User: The target is a DUF427 domain-containing protein.

Target sequence: MTLTDKIKSIFKHDIQDSASSSKMSAKAVVNGVVIAETDRYEKVEGNVYFPPESLKSDYFKTTETHTACPWKGLASYYTIDIGDGNPLVDAAWYYPEPKPAASNITGYVAFYKNKVQITA

Starting nanobody, numbered sequentially along the chain: QVQLQESGGGLVQAGGSLRLSCAASGFISDFARVGWYRQAPGKEREFVAAIFSDGSTYYADSVKGRFTISRDNAKNTVYLQMNSLKPEDTAVYYCAASLDNGPDGFDYWGQGTQVTVSS

Predicted starting complex, target first:
Amino acid sequence: MTLTDKIKSIFKHDIQDSASSSKMSAKAVVNGVVIAETDRYEKVEGNVYFPPESLKSDYFKTTETHTACPWKGLASYYTIDIGDGNPLVDAAWYYPEPKPAASNITGYVAFYKNKVQITA
Amino acid sequence: QVQLQESGGGLVQAGGSLRLSCAASGFISDFARVGWYRQAPGKEREFVAAIFSDGSTYYADSVKGRFTISRDNAKNTVYLQMNSLKPEDTAVYYCAASLDNGPDGFDYWGQGTQVTVSS
Repeated sequence: MTLTDKIKSIFKHDIQDSASSSKMSAKAVVNGVVIAETDRYEKVEGNVYFPPESLKSDYFKTTETHTACPWKGLASYYTIDIGDGNPLVDAAWYYPEPKPAASNITGYVAFYKNKVQITA
Repeated sequence: QVQLQESGGGLVQAGGSLRLSCAASGFISDFARVGWYRQAPGKEREFVAAIFSDGSTYYADSVKGRFTISRDNAKNTVYLQMNSLKPEDTAVYYCAASLDNGPDGFDYWGQGTQVTVSS
């Protein structure tokens, strides 16, 4: 065993500790702009649901659009507008008063993935 | 008009395996989500597994580690590999698909295939 081997085994930098610089487990991005980010989210039917407090609220405008799900209840919608002249109409939804089977996502927001980039 | 056709159901002893197939009349790669649901007699239809167009997957807790969903775009087919089957897995299994990931659930449904797991 050479001196170099002993130095290498003793002098081991945990330089890769900086590889955990991002703590965020879920992000929603529109055209390079982060509009929501959280390390606490729910997954339902393959959708990532963001807590309402994780939204960058200036980008979200409520709409009058509603749709009904037999087991989740009545969805309400947001239009997303990042100020680029191309608002994404009704691109996010949430359940303000979900049915009991979906109570874990009360007020949480999910996004159409063909309009919003989602990483989790 | 999209049509989904399930196959591969049948009778199997507990501990056994089955592979379900879901073939689509359109391109399976055009769907944001393809999934499997099941309904046992006297119970509500429940989610089993789904695969997104980006290849990510999601499973119900009751099947994690035993079931695997996969997609073969060349064969235009989604598979559900079911291992370590239990009598509780006995149900009609439905393939479902949606063009987007919206809140309305799935737009298209198959007719279902029976899976029966004997003790």

All structures and binding effects here are inferred by computation rather than observed.

The first candidate is N101S, in the binder's CDR3. Asn101 hydrogen-bonds to the target's Asn47 and the backbone of Phe111 and Lys113, and rests against Tyr112 and Lys113. Keep or toss, binding-wise?

Expert: Toss; predicted binding worsens. No reliable pose emerges, so the new contacts are unknown. Serine is polar too, but is probably too short to bridge the groups that the asparagine amide reaches.

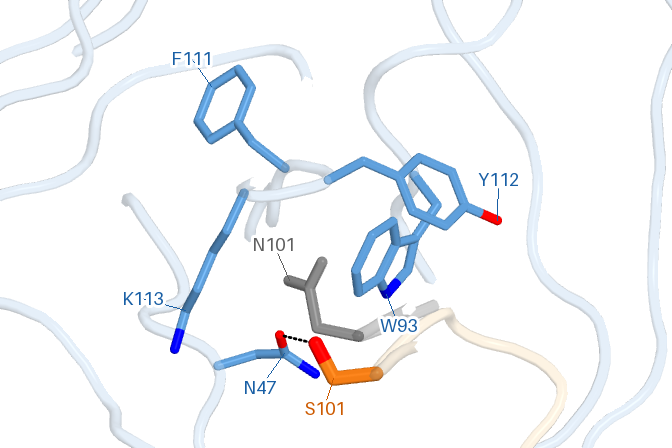
N101S, with the old side chain in gray, the new one in orange, and target residues including Asn47, Phe111 and Lys113 in blue. The close-ups each come from a single predicted structure, whose polar contacts are dashed; the description keeps to bonds found in a majority of the models.

User: Quick question: does N101P, replacing that same hydrogen-bonding asparagine, make the nanobody bind better?

Expert: No, it is predicted to bind worse, and its placement is uncertain. Proline has neither a side-chain amide nor a backbone NH, so it likely gives up hydrogen bonds while also constraining the loop.

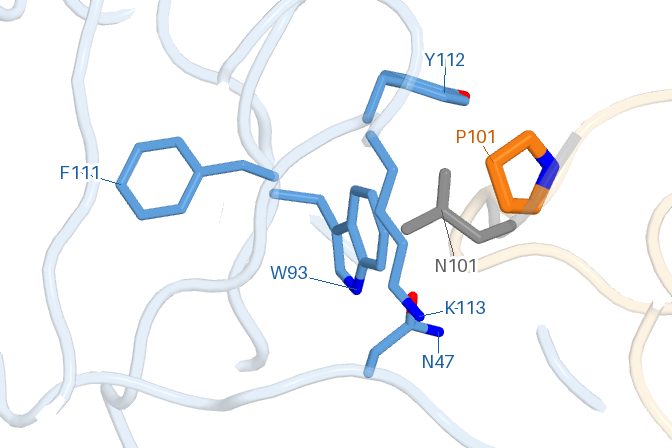
N101P beside the target's Asn47, Phe111, Tyr112 and Lys113.

User: P103T changes another CDR3 residue. Pro103 lies against the target's Ala75, Tyr77 and Trp93, and its backbone hydrogen-bonds to Lys72 and Tyr95. Is the effect on affinity positive, negative or null?

Expert: Strongly negative, by prediction, with no dependable pose. Proline's ring may both shape the loop and offer a compact nonpolar surface to the target's aromatic rings, and threonine would do neither as well.

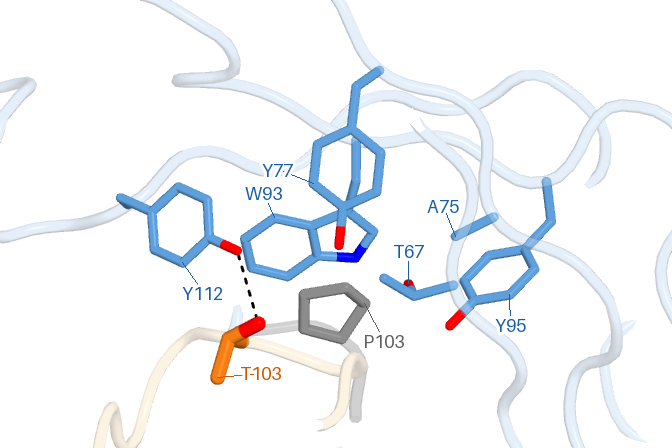
P103T among the target's Ala75, Tyr77, Trp93 and Tyr95.

User: P103Y puts an aromatic ring where the proline meets those target aromatics. What's the effect on binding?

Expert: Negative, and the computed loss is large. The candidate cannot be placed with confidence. Aromatic neighbours might seem to invite tyrosine, but it is probably too bulky here, and it lacks proline's backbone constraint.

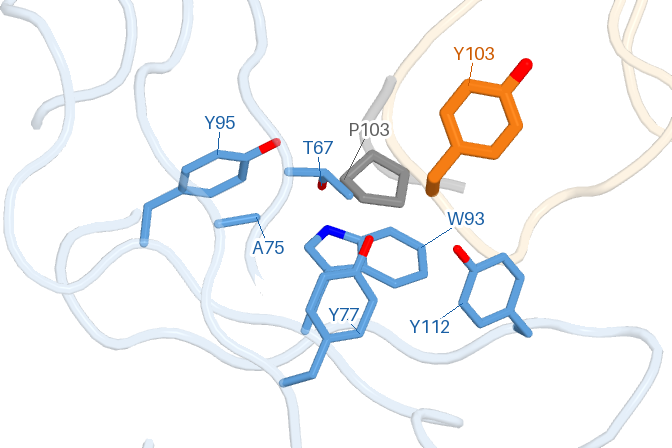
P103Y laid onto the earlier design's pose, with the target's Tyr77, Trp93, Tyr95 and Tyr112.

User: The binder's Gly102, also in CDR3, only grazes the target's Asn47, Trp93 and Tyr112. Is G102R an upgrade over the working design?

Expert: No, it's a major predicted downgrade, without a trustworthy pose. Sparse contact need not mean spare room: glycine may let the loop turn tightly or approach the target closely, and arginine could prevent either.

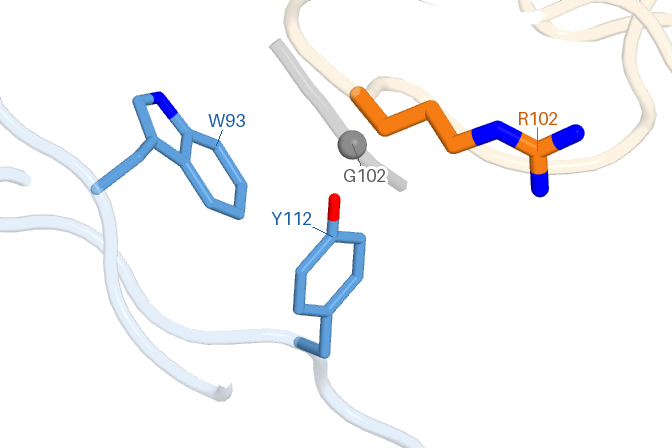
G102R next to the target's Trp93 and Tyr112.

User: N101H replaces the binder's asparagine that links the target's Asn47 to the Phe111 and Lys113 backbone. How should it rank against the working design?

Expert: Below it in predicted binding, with its contacts unresolved. Histidine can donate and accept hydrogen bonds, but its larger ring presumably presents those groups at unsuitable distances and angles.

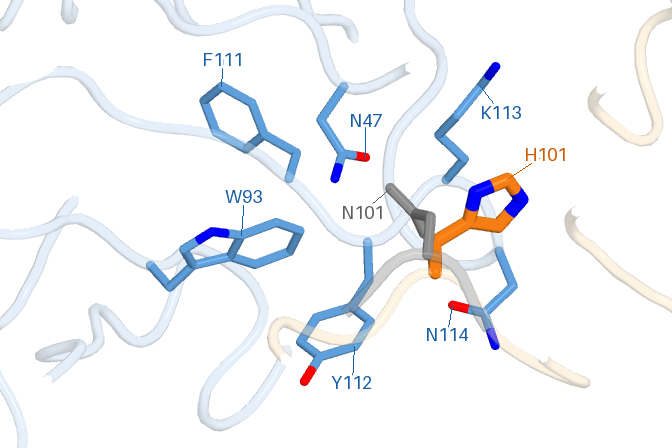
N101H laid onto the earlier design's pose, near the target's Asn47, Phe111, Lys113 and Asn114.

User: P103Q swaps the binder's proline, seated against the target's Tyr77 and Trp93, for glutamine. Keep or toss?

Expert: Toss; modelled binding worsens sharply, and no clear pose is found. A flexible, polar chain seems a poor substitute for a small rigid ring, in line with the threonine and tyrosine results.

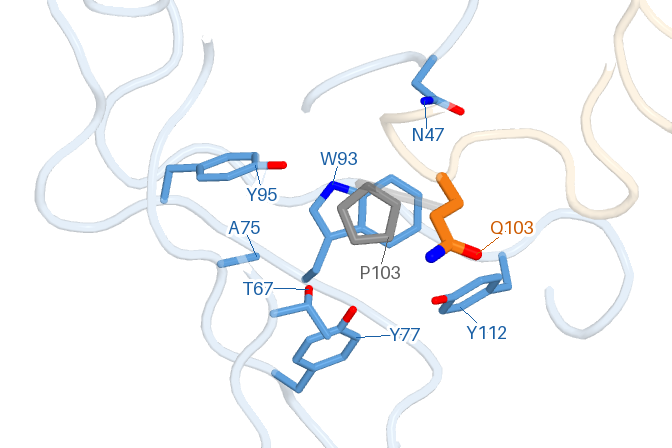
P103Q laid onto the earlier design's pose, among the target's Ala75, Tyr77, Trp93 and Tyr112.

User: N101D keeps the shape of the asparagine that bonds to the target's Asn47 and nearby backbone. Does it make the nanobody bind better?

Expert: No, binding is expected to fall, and the bound geometry is unsettled. Aspartate lacks the amide NH2 that can donate to backbone carbonyls. Together with serine, proline and histidine, this suggests the site needs both asparagine's size and its hydrogen-bonding pattern.

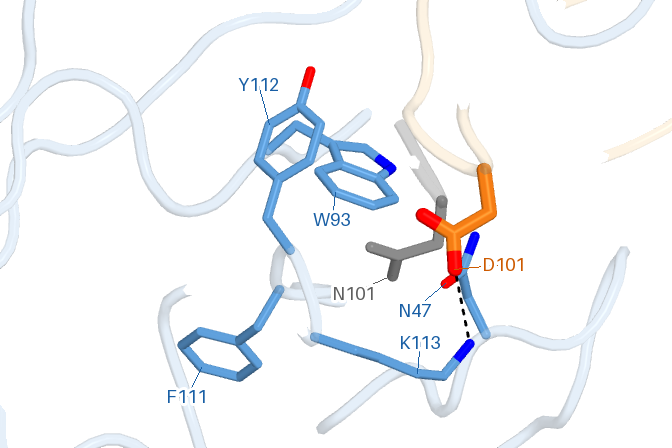
N101D with the target's Asn47, Phe111, Tyr112 and Lys113.

User: In the binder's CDR2, Phe52 leans on the target's Gly46 and Lys113. Is the effect of F52E on affinity positive, negative or null?

Expert: Null, as predicted binding stays about the same. Glu52 forms a salt bridge with the target's Lys113, and the binder's Tyr58 now meets the target's Gly46. These gains may merely offset the lost phenylalanine packing. The working design retains Phe52.

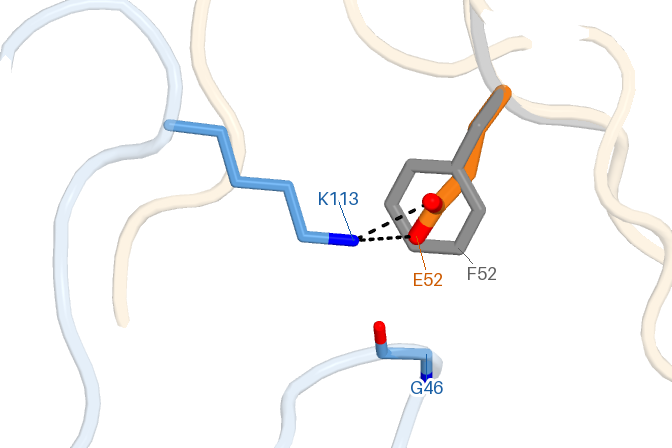
F52E, with the old binder laid onto the new pose, beside the target's Gly46 and Lys113.

User: G102V adds a nonpolar side chain where the binder's glycine skims the target's Trp93 and Tyr112. Its effect on binding?

Expert: Negative, heavily so in the predictions. There is no firm pose to inspect, but branched valine could crowd those rings or strain the loop.

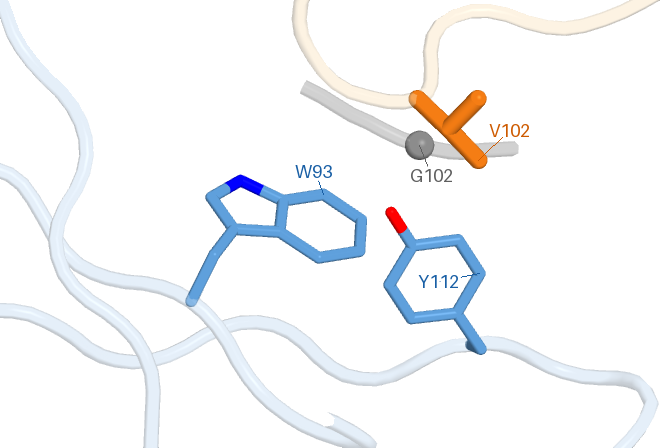
G102V alongside the target's Trp93 and Tyr112.

User: G102A adds just a methyl group to that lightly touching glycine. Is it an upgrade?

Expert: No, even this is a large computed downgrade, again with no reliable placement. That so small an addition costs so much suggests a need for glycine itself, for either its size or its backbone freedom.

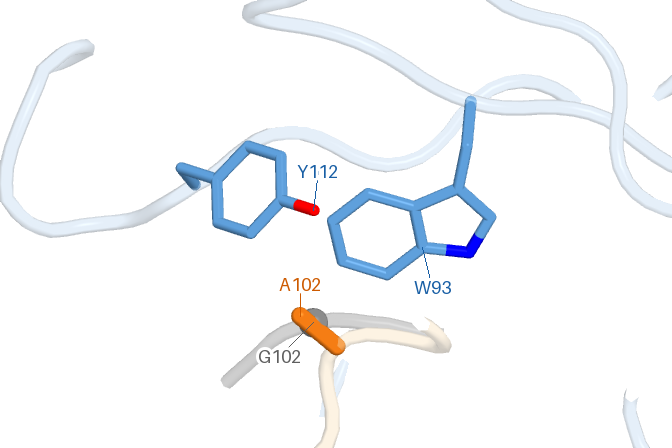
G102A near the target's Trp93 and Tyr112.

User: Asp104, in the binder's CDR3, hydrogen-bonds to the target's Thr67. Where does D104V rank against the working design?

Expert: Level with it in predicted binding, so it is not adopted. Val104 sits against Thr67, and the binder's Tyr58 gains contact with the target's Gly46. Packing apparently can make up for this hydrogen bond.

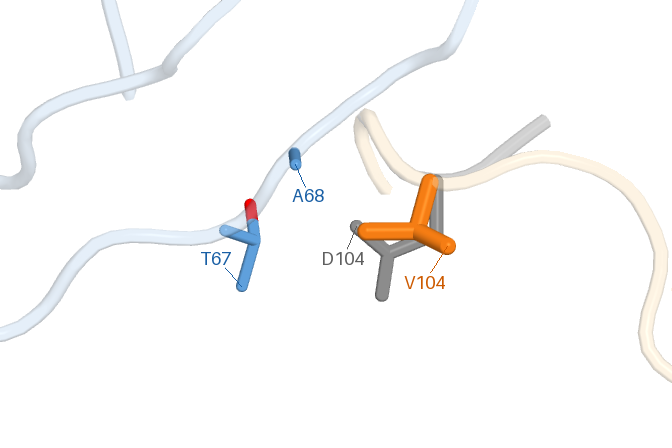
D104V beside the target's Thr67 and Ala68.

User: Y58D alters a CDR2 tyrosine that, in the working design, only brushes the target's Lys43, Glu45 and Gly46. Keep or toss?

Expert: Keep; predicted binding improves, and Y58D enters the working design. Asp58 forms a salt bridge with the target's Lys43, hydrogen-bonds to the Gly46 backbone and fits against both residues. The binder's Phe47 also gains contact with the target's Glu45, and the binder's Ser56 bonds to the target's Lys113. A short acid probably suits the nearby lysine and lets this face settle closer.

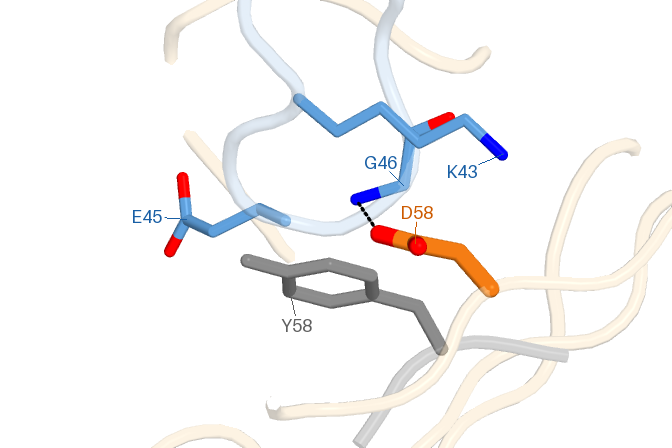
Y58D with the target's Lys43, Glu45 and Gly46.

User: D104E lengthens the binder's aspartate that hydrogen-bonds to the target's Thr67. Does it bind better than the design carrying Y58D alone?

Expert: Yes, modelled binding goes up, and D104E is carried forward. Glu104 rests against Thr67 in place of the hydrogen bond. Valine makes that kind of contact without a gain, albeit before Y58D, so the contacts don't explain the improvement.

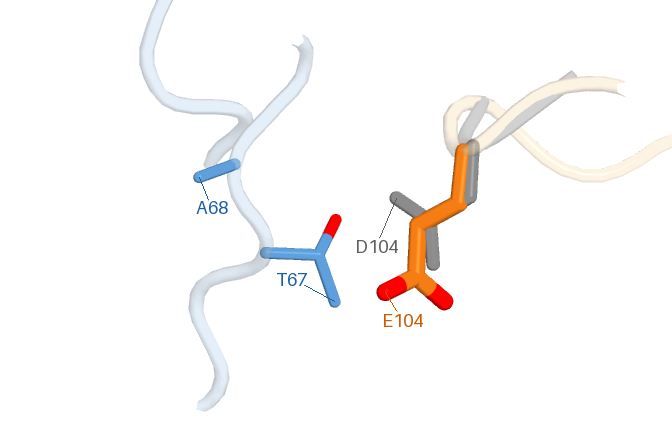
D104E next to the target's Thr67 and Ala68.

User: The binder's Thr57, in CDR2, has only marginal contact with the target's Lys43. Is T57I positive, negative or null for affinity?

Expert: Null in the predictions, so Thr57 stays. Ile57 has similarly faint contact with Lys43, which suggests that neither side chain contributes much to the interface.

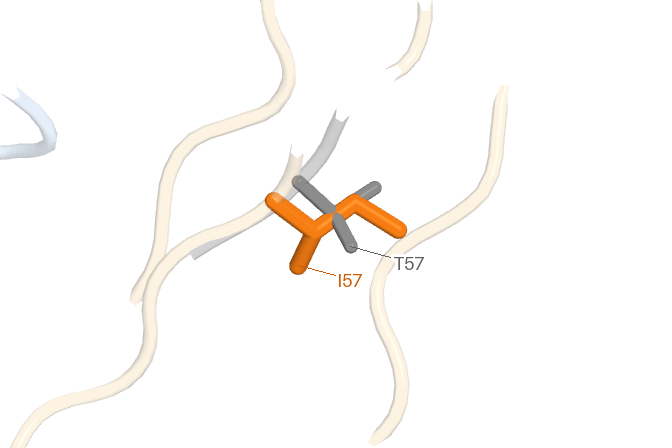
T57I, with no target residue close enough to be drawn.

User: G102E puts an acid at the CDR3 glycine that lightly touches the target's Asn47, Trp93 and Tyr112. What happens to binding?

Expert: Negative, by a wide computed margin, and no convincing pose results. Acidic, basic, branched and small side chains all fare badly here, so losing glycine is a likelier cause than any particular charge.

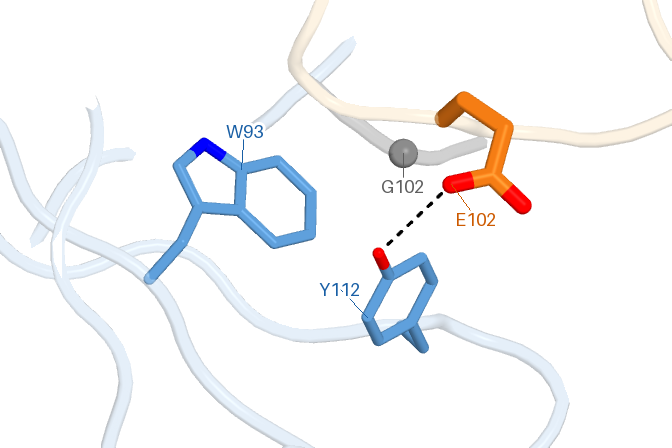
G102E beside the target's Trp93 and Tyr112.

User: Arg33, in the binder's CDR1, hydrogen-bonds to the backbone of the target's Glu45. Is R33K an upgrade over the working design?

Expert: No, it's a steep predicted downgrade. Lys33 holds no consistent target contact, and the target's Lys113 loses its packing with the binder's Phe52, its salt bridge to Asp54 and its hydrogen bond to Ser56. The charge is unchanged, so arginine's reach and guanidinium group probably matter, perhaps by keeping CDR2 seated as well.

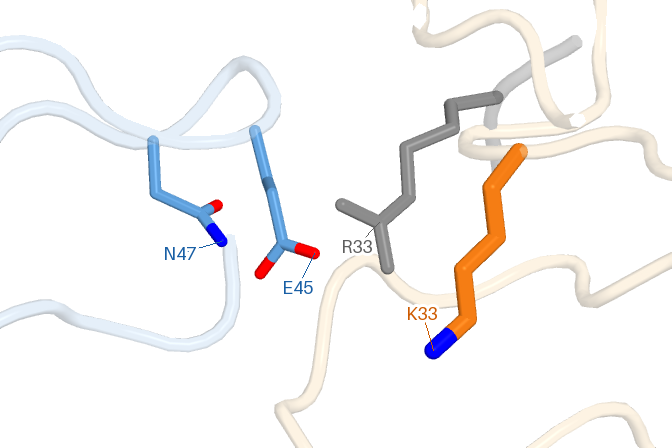
R33K near the target's Glu45 and Asn47.

User: F52D replaces the CDR2 phenylalanine lying against the target's Gly46 and Lys113. How should this candidate rank against the working design?

Expert: Above it in predicted binding, so F52D is kept. Asp52 forms a salt bridge with Lys113. The binder's Arg33 now presses against the target's Gly46 and hydrogen-bonds to its backbone and to Asn47, while the binder's Pro103 loses its contacts with the target's Lys72 and Ala75. The short acid may pair with the lysine while leaving room for Arg33. Glutamate makes the same salt bridge without a gain, but in a design lacking Y58D and D104E, so length may not be the whole reason.

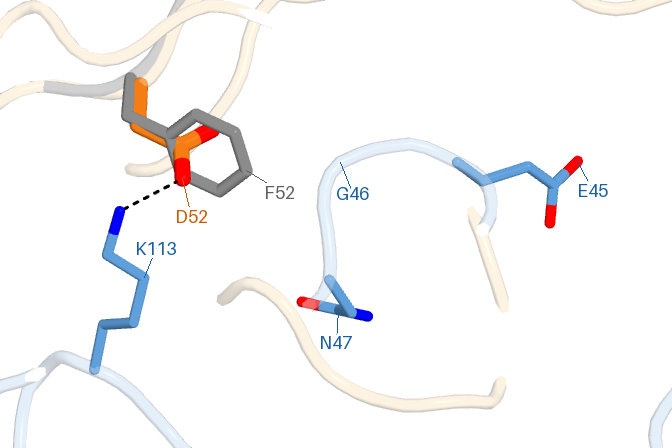
F52D with the target's Glu45, Gly46, Asn47 and Lys113.

User: Which design comes out best overall?

Expert: The one combining F52D, Y58D and D104E. It is predicted to bind far better than the starting nanobody, and its interface is modelled with confidence.

Final sequence: QVQLQESGGGLVQAGGSLRLSCAASGFISDFARVGWYRQAPGKEREFVAAIDSDGSTDYADSVKGRFTISRDNAKNTVYLQMNSLKPEDTAVYYCAASLDNGPEGFDYWGQGTQVTVSS

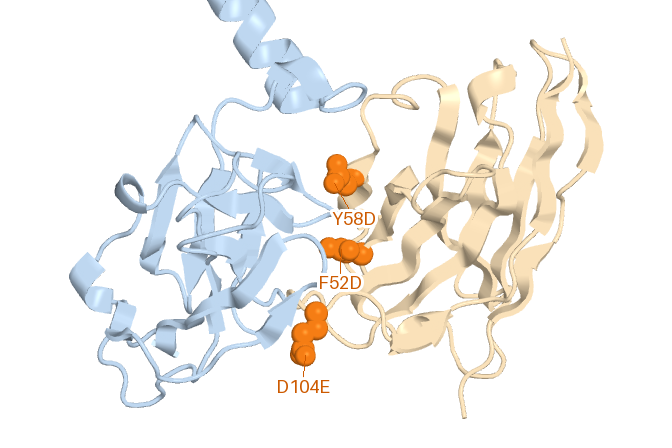
The whole final complex, with the target in pale blue, the binder in pale orange, and the side chains changed by F52D, Y58D and D104E as orange spheres.

User: What does this target want from a binder?

Expert: The predictions favor an intact Asn101, Gly102 and Pro103 in CDR3. Position 101 calls for a short amide to bond with the target's Asn47 and the backbone of Phe111 and Lys113. Position 102 calls for no side chain, and position 103 for a compact ring, which in the final model lies against the target's Trp93 and Tyr112. At position 104, beside the target's Thr67, glutamate is preferred for reasons that remain unclear.

In CDR2, they favor short acids in place of the aromatics near the target's lysines. The binder's Asp52 and Asp54 pair with the target's Lys113, supported by the binder's Ser56. Asp58 fits against the target's Lys43 and Gly46 and bonds to the Gly46 backbone, although its salt bridge is absent from the final model. The target's loop at Glu45 and Gly46 is also held by the binder's Arg33, with framework residues Tyr37 and Phe47 contacting Glu45.

The changes to avoid, on these predictions, are any side chain at position 102 and replacement of Asn101, Pro103 or Arg33. Even substitutions that look conservative, such as N101D, G102A and R33K, are expected to weaken binding.